The target was a HEPN domain from Roseburia. The site on it was formed by short stretches of helix and the loops that follow them, where hydrophobic side chains lay among charged residues and exposed backbone.

Target sequence: MIKANSYYSIACNEFWYLRDAVSPVYCNPAAASAQQIAEKMLKSVAELVCTGIEKLMTSHNLRALYDEIKRVDTSLQLERKDLALLKDYYYDARYPGDNFVIVTVDELREALEIMLDVVEAVNCWRTSHELEILIDDPRGEFQSAMSRLKQKF

The starting design, an 81-residue minibinder: SRKYSAEEIRRRIREYEGSAAAEALAEAAAGSGEEGDRARELFDAIQAQIESLRELLDAGSQDYLRIDILYSLFVSNLAQL

All structures and binding effects described here were computed from models of the complex, not measured. The binder met the target mainly through helices 3 and 4. Each design was made from the best one so far, called the parent, and its mutations were carried forward only if predicted binding improved.

The first design carried Ala59Ser, at a helix 3 position with no steady target contact. Computed binding stayed about level. Serine found no partner either, and the parent was retained.

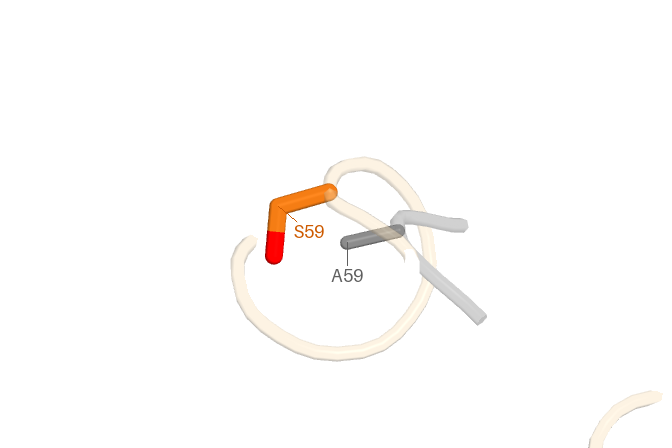
Ala59Ser, with the old side chain gray and the new one orange; target residues, blue in close-ups, were too distant to be drawn. Only one of the repeated predictions is pictured each time, with dashes for its possible hydrogen bonds; a bond that most other predictions lack is treated as absent in the text.

Glu55Gln in helix 3 came with Asn77Ser in helix 4; the old residues grazed the target's Thr51 and Thr74, respectively. The pair was predicted to strengthen binding greatly and became the parent. Gln55 still only brushed Thr51, Ser77 made no steady contact, and binder Leu73 gained packing against target Val49. This design alone could not show which mutation mattered.

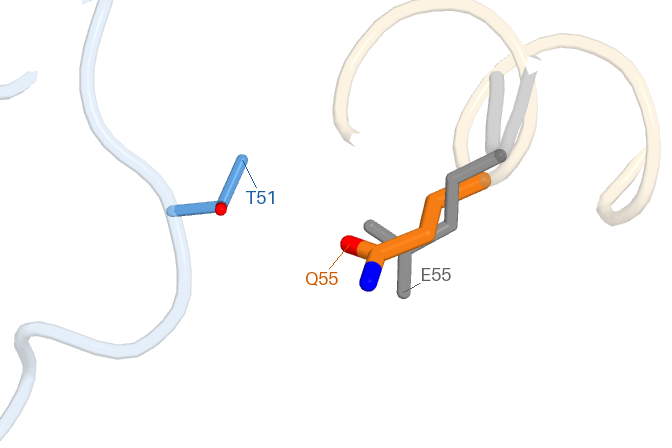
Glu55Gln beside target Thr51.

Ile69Glu replaced a helix 4 residue nestled against the target's Leu48, Trp125 and His129. Computed binding fell sharply, and the binder could no longer be placed reliably. Burying a carboxylate in this largely hydrophobic patch was probably too costly.

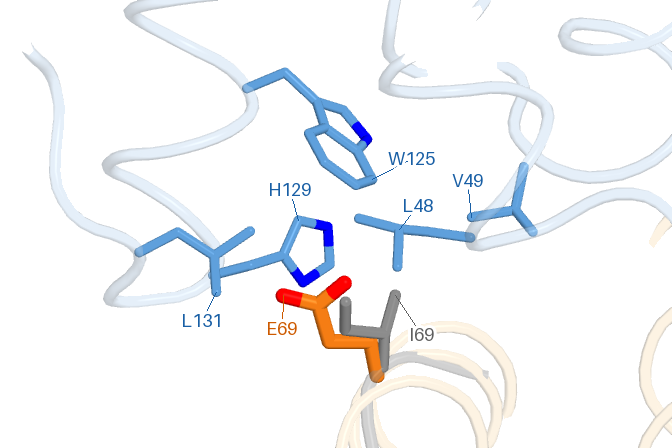
Ile69Glu laid onto the parent's pose, among target Leu48, Val49, Trp125, His129 and Leu131.

Ser52Asp altered a helix 3 serine that hydrogen-bonded to target Thr51. It was predicted to weaken binding. Aspartate kept the bond and added packing on Thr51, but binder Leu65 left target Leu131, and binder Arg66 lost its bond to the backbone of target Leu48. The larger, charged group may have shifted the binder.

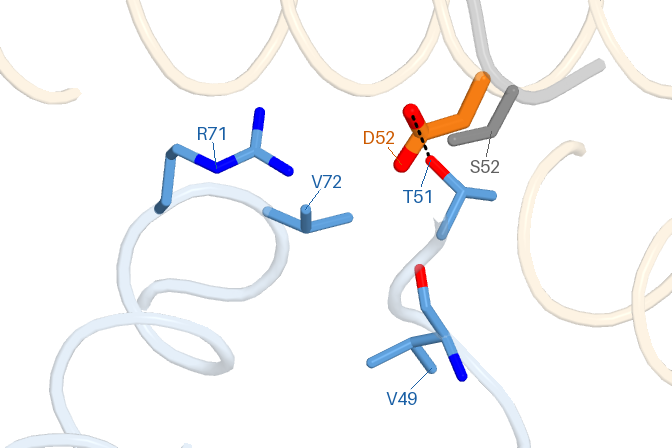
Ser52Asp with target Val49, Thr51, Arg71 and Val72.

The next design combined Gln49Phe and Leu70Tyr. Gln49, in helix 3, had hydrogen-bonded to the backbone of target Val72, while Leu70, in helix 4, rested on target Val49. Predicted binding dropped steeply, and no dependable arrangement of the complex emerged. Phenylalanine cannot make glutamine's hydrogen bond, and either ring might have crowded the interface.

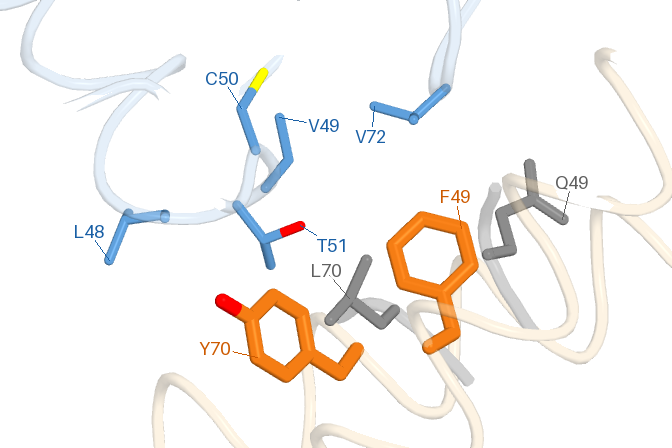
Gln49Phe and Leu70Tyr with target Leu48, Val49, Cys50, Thr51 and Val72.

Arg66Leu and Leu70Arg swapped two side chains on helix 4. Arg66 had bonded to the backbone of target Glu47, Leu48 and Cys50 while lying against Leu48, and Leu70 had touched target Val49. Computed binding went far down. Leu66 kept only the packing, and Arg70 took over the bonds to Leu48 and Cys50 while still touching Val49. Among other shifts, binder Ile69 lost target Trp125, suggesting that making these bonds from a new position disturbed the fit.

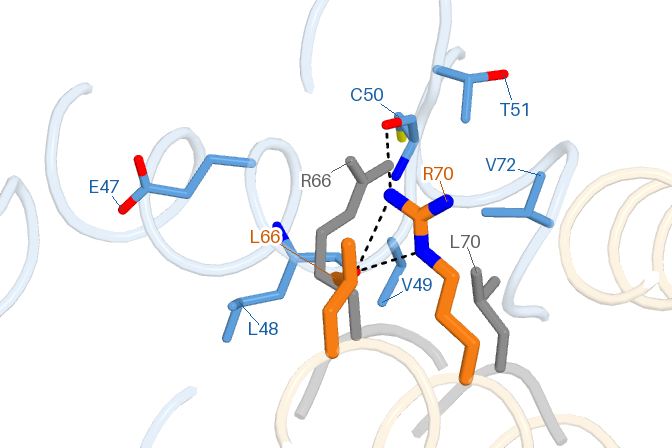
Arg66Leu and Leu70Arg with target Glu47 through Thr51 and Val72.

Leu73Ile reshaped a helix 4 side chain that lay against the target's Val49, Asp73 and His129. Computed binding went up, making this the parent. Isoleucine kept the same partners, although binder Ser52 lost its bond to target Thr51. Branching closer to the backbone may have fitted better, but the contacts did not explain the gain.

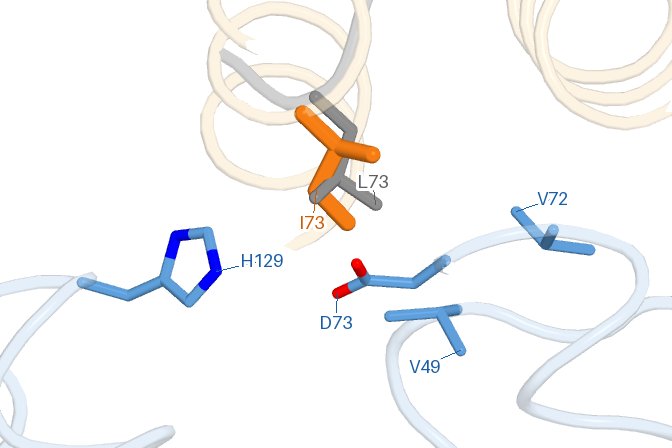
Leu73Ile among target Val49, Val72, Asp73 and His129.

Gln55Thr revisited the helix 3 position that skimmed target Thr51. Predicted binding was essentially unchanged, so Gln55 stayed. Threonine made no steady contact, as suited a position on the fringe of the site.

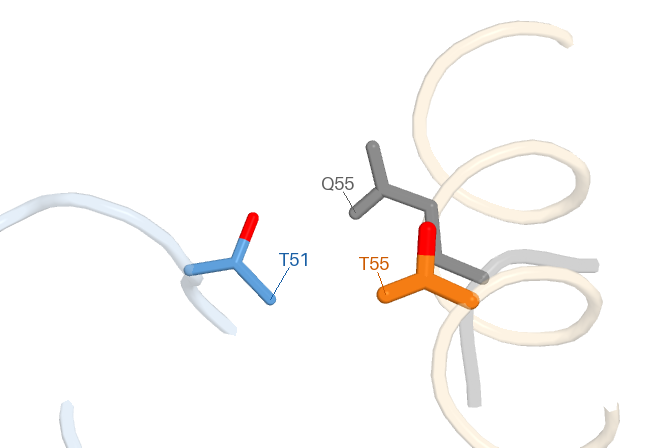
Gln55Thr beside target Thr51.

Gln49Thr and Arg66Lys changed two residues that bonded to the target's backbone, the first at Val72 and the second at Leu48 and Cys50. Together they were predicted to weaken binding. Thr49 touched Val72 without the bond, while Lys66 lay against target Leu48 and Val49 but bonded only to Cys50. Either lost hydrogen bond could have been responsible.

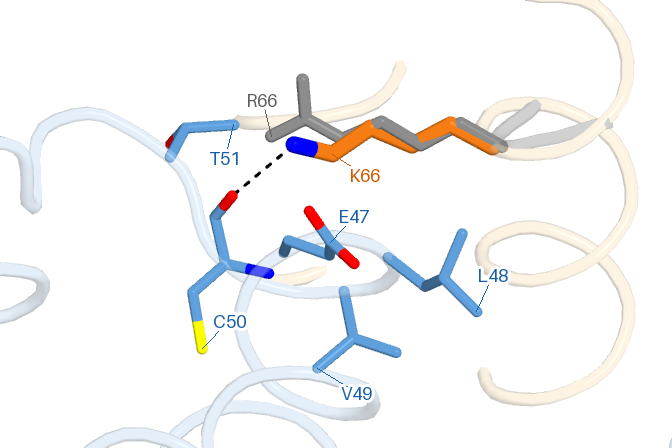
Arg66Lys with target Glu47 through Thr51.

Ile73Val trimmed a carbon from the side chain contacting target Val49, Asp73 and His129. Computed binding rose, and this design became the parent. Valine gave up Val49 but held the other two. Binder Ala45 gained packing on target Val72, binder Leu65 on target Leu48, and binder Ser72 bonded to target His129, which binder Ile69 no longer touched. The smaller side chain perhaps let both helices settle more snugly.

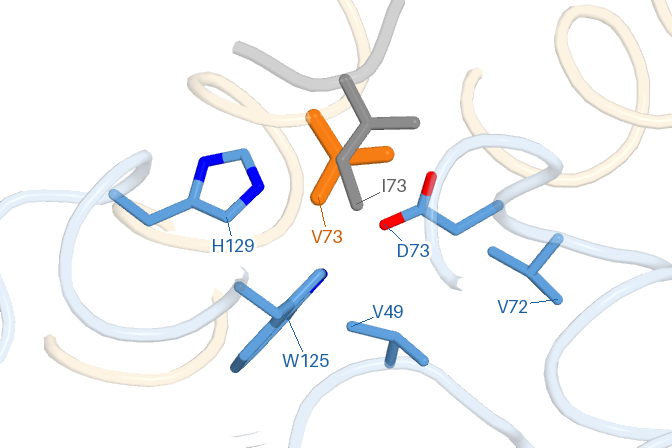
Ile73Val among target Val49, Val72, Asp73, Trp125 and His129.

Leu42His changed a helix 3 residue in glancing contact with target Thr74. Predicted binding held steady, and the parent remained. Histidine did hydrogen-bond to Thr74, but such a bond at the rim may merely replace one made with water.

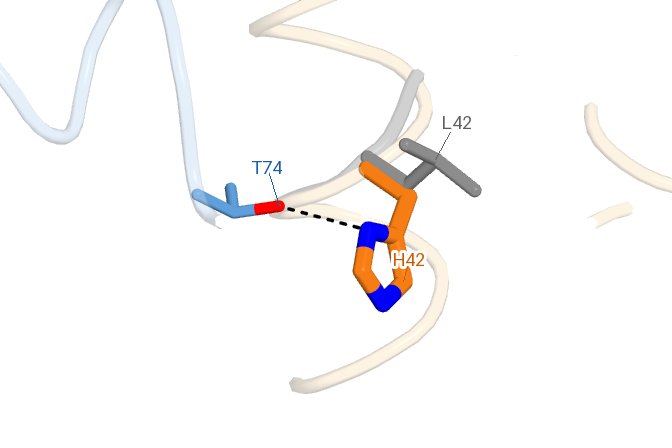
Leu42His beside target Thr74.

Asp44Leu was paired with Leu70Phe. Asp44, in helix 3, had scarcely reached target Arg71, and Leu70 sat on target Val49. The result was a large fall in computed binding. Leu44 remained marginal and Phe70 extended to target Thr51, but binder Ala48 lost target Val72, and target Leu48 lost its packing with binder Leu65 and its bond to binder Arg66. The ring may have acted as a wedge, although the lost charge could also have mattered.

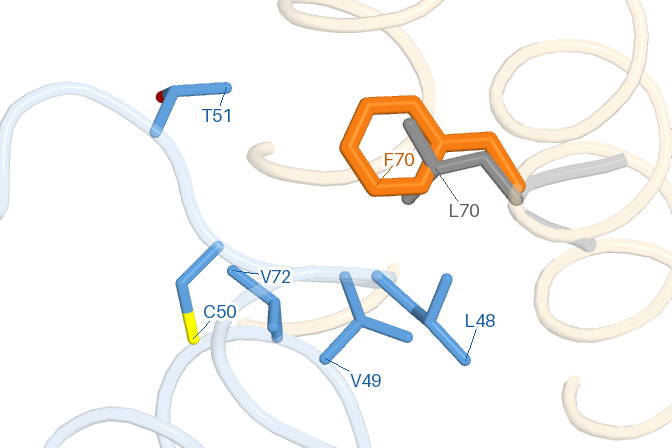
Leu70Phe with target Leu48 through Thr51 and Val72.

Ser77Asn restored the starting residue where serine had no steady contact. The reversion was predicted to weaken binding greatly. Asparagine brushed target Val72 and Thr74, and binder Ala48 came away from Val72. This suggested that Asn77Ser had driven the earlier paired gain, perhaps by removing an obstruction.

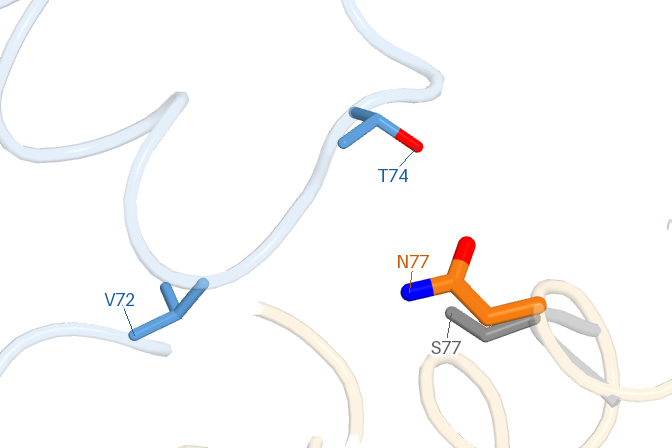
Ser77Asn near target Val72 and Thr74.

Ser72Thr added a methyl group to the helix 4 serine that both bonded to and leaned on target His129. Computed binding went down markedly. Threonine kept the bond but not the packing, binder Ile69 picked up target Leu48 and His129, and binder Ala48 again lost target Val72. There seemed to be little room for the extra bulk.

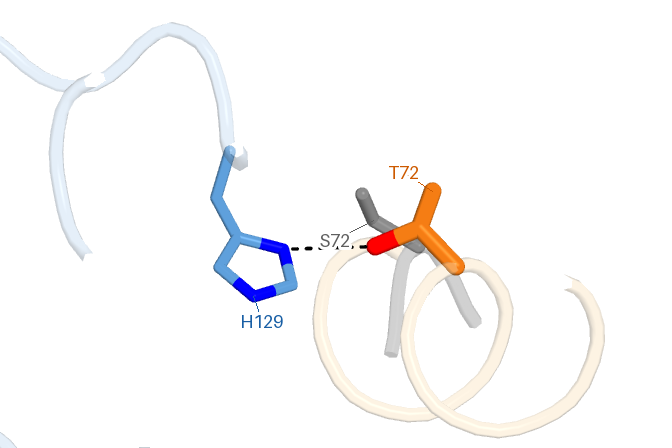
Ser72Thr beside target His129.

Arg66Leu, now alone, replaced the arginine that bonded to the backbone of target Leu48 and Cys50. Binding was predicted to be much weaker. Leucine lay against target Leu48 and Val49, but its side chain has no hydrogen-bond donor, and hydrophobic contact apparently could not compensate.

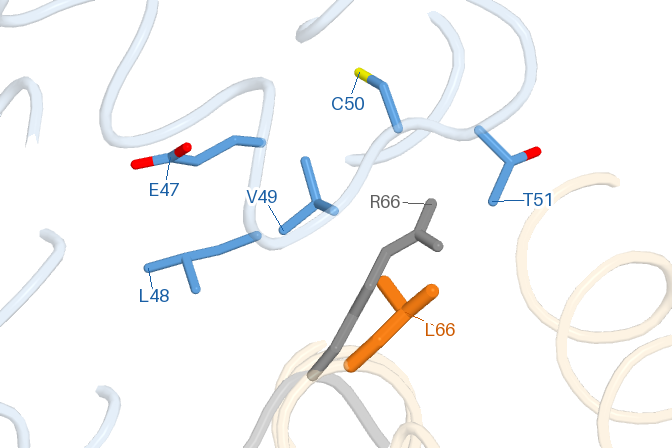
Arg66Leu with target Glu47 through Thr51.

Ala45Thr enlarged a helix 3 residue resting on target Val72. Computed binding dropped heavily. Threonine still touched Val72, but binder Ala48 did not; binder Glu41 also lost its salt bridge to target Lys70, and binder Arg66 its bond to target Leu48. The branched side chain probably propped the helix away from the surface.

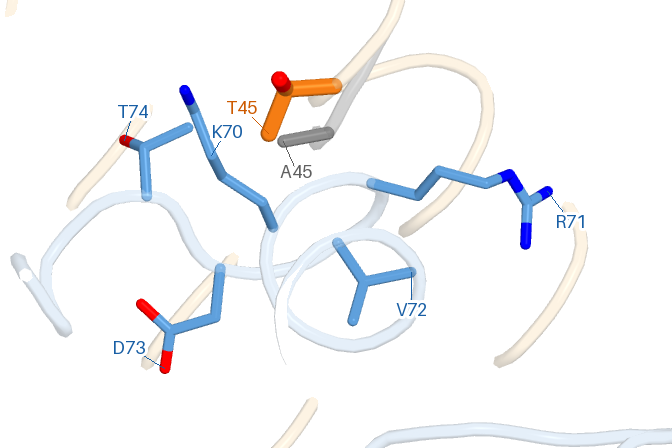
Ala45Thr with target Lys70 through Thr74.

Val73Thr exchanged a methyl for a hydroxyl in the side chain touching target Asp73 and His129. It was predicted to weaken binding substantially. Threonine kept only Asp73, and packing was also lost between binder Gln49 and target Val72 and between binder Ser72 and target His129. Since threonine and valine are similar in shape, polarity was the likely cause.

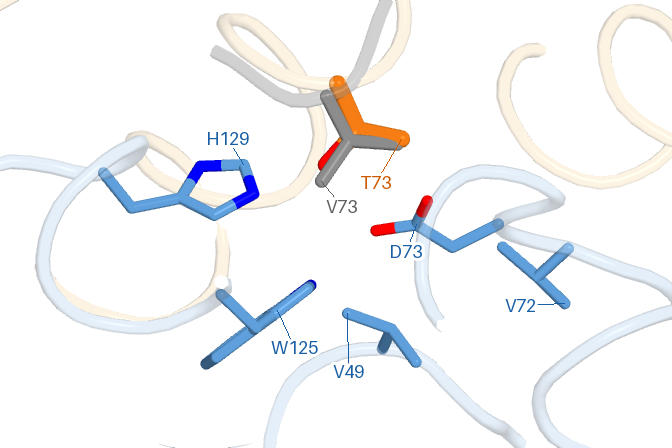
Val73Thr among target Val49, Val72, Asp73, Trp125 and His129.

The best design overall was the parent established by Ile73Val. It differed from the start by Glu55Gln, Leu73Val and Asn77Ser, and was predicted to bind far more strongly, through a confidently modelled interface.

Final sequence: SRKYSAEEIRRRIREYEGSAAAEALAEAAAGSGEEGDRARELFDAIQAQIESLRQLLDAGSQDYLRIDILYSVFVSSLAQL

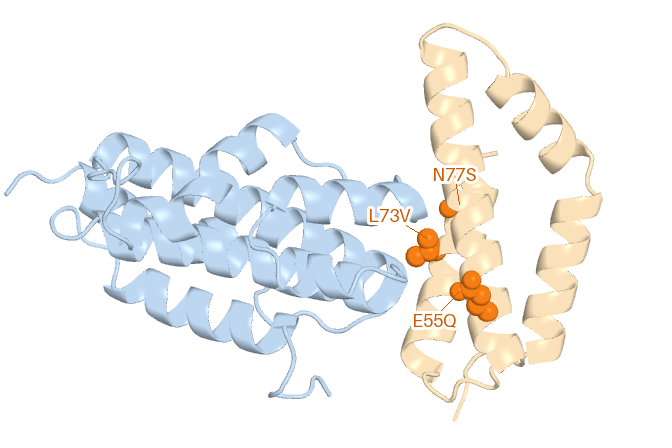
The final complex, with the target pale blue, the binder pale orange and the side chains that differ from the start as orange spheres.

Against this target, the predictions favored an aliphatic face on helix 4: Leu65 on target Leu48, Ile69 on target Trp125 and Leu131, Leu70 on target Val49, and Val73 on target Asp73 and His129. At binder position 73, valine did better than isoleucine, and isoleucine better than leucine. Polar contacts surrounded this face, with Arg66 bonding to the backbone of target Leu48 and Cys50, Gln49 to that of target Val72, and Ser72 to target His129. Binder Lys3 and Glu41 formed salt bridges to target Glu130 and Lys70, though neither was varied.

The predictions also favored small side chains at binder positions 45, 72 and 77, where each enlargement cost the contact between binder Ala48 and target Val72. They argued against a negative charge at binder positions 52 or 69, a hydroxyl at 73 and leucine at 66. Larger residues at 70 and replacements of Gln49 also fared poorly, but were tried only alongside other mutations. Single changes at the peripheral positions 42, 55 and 59 made little difference to predicted binding.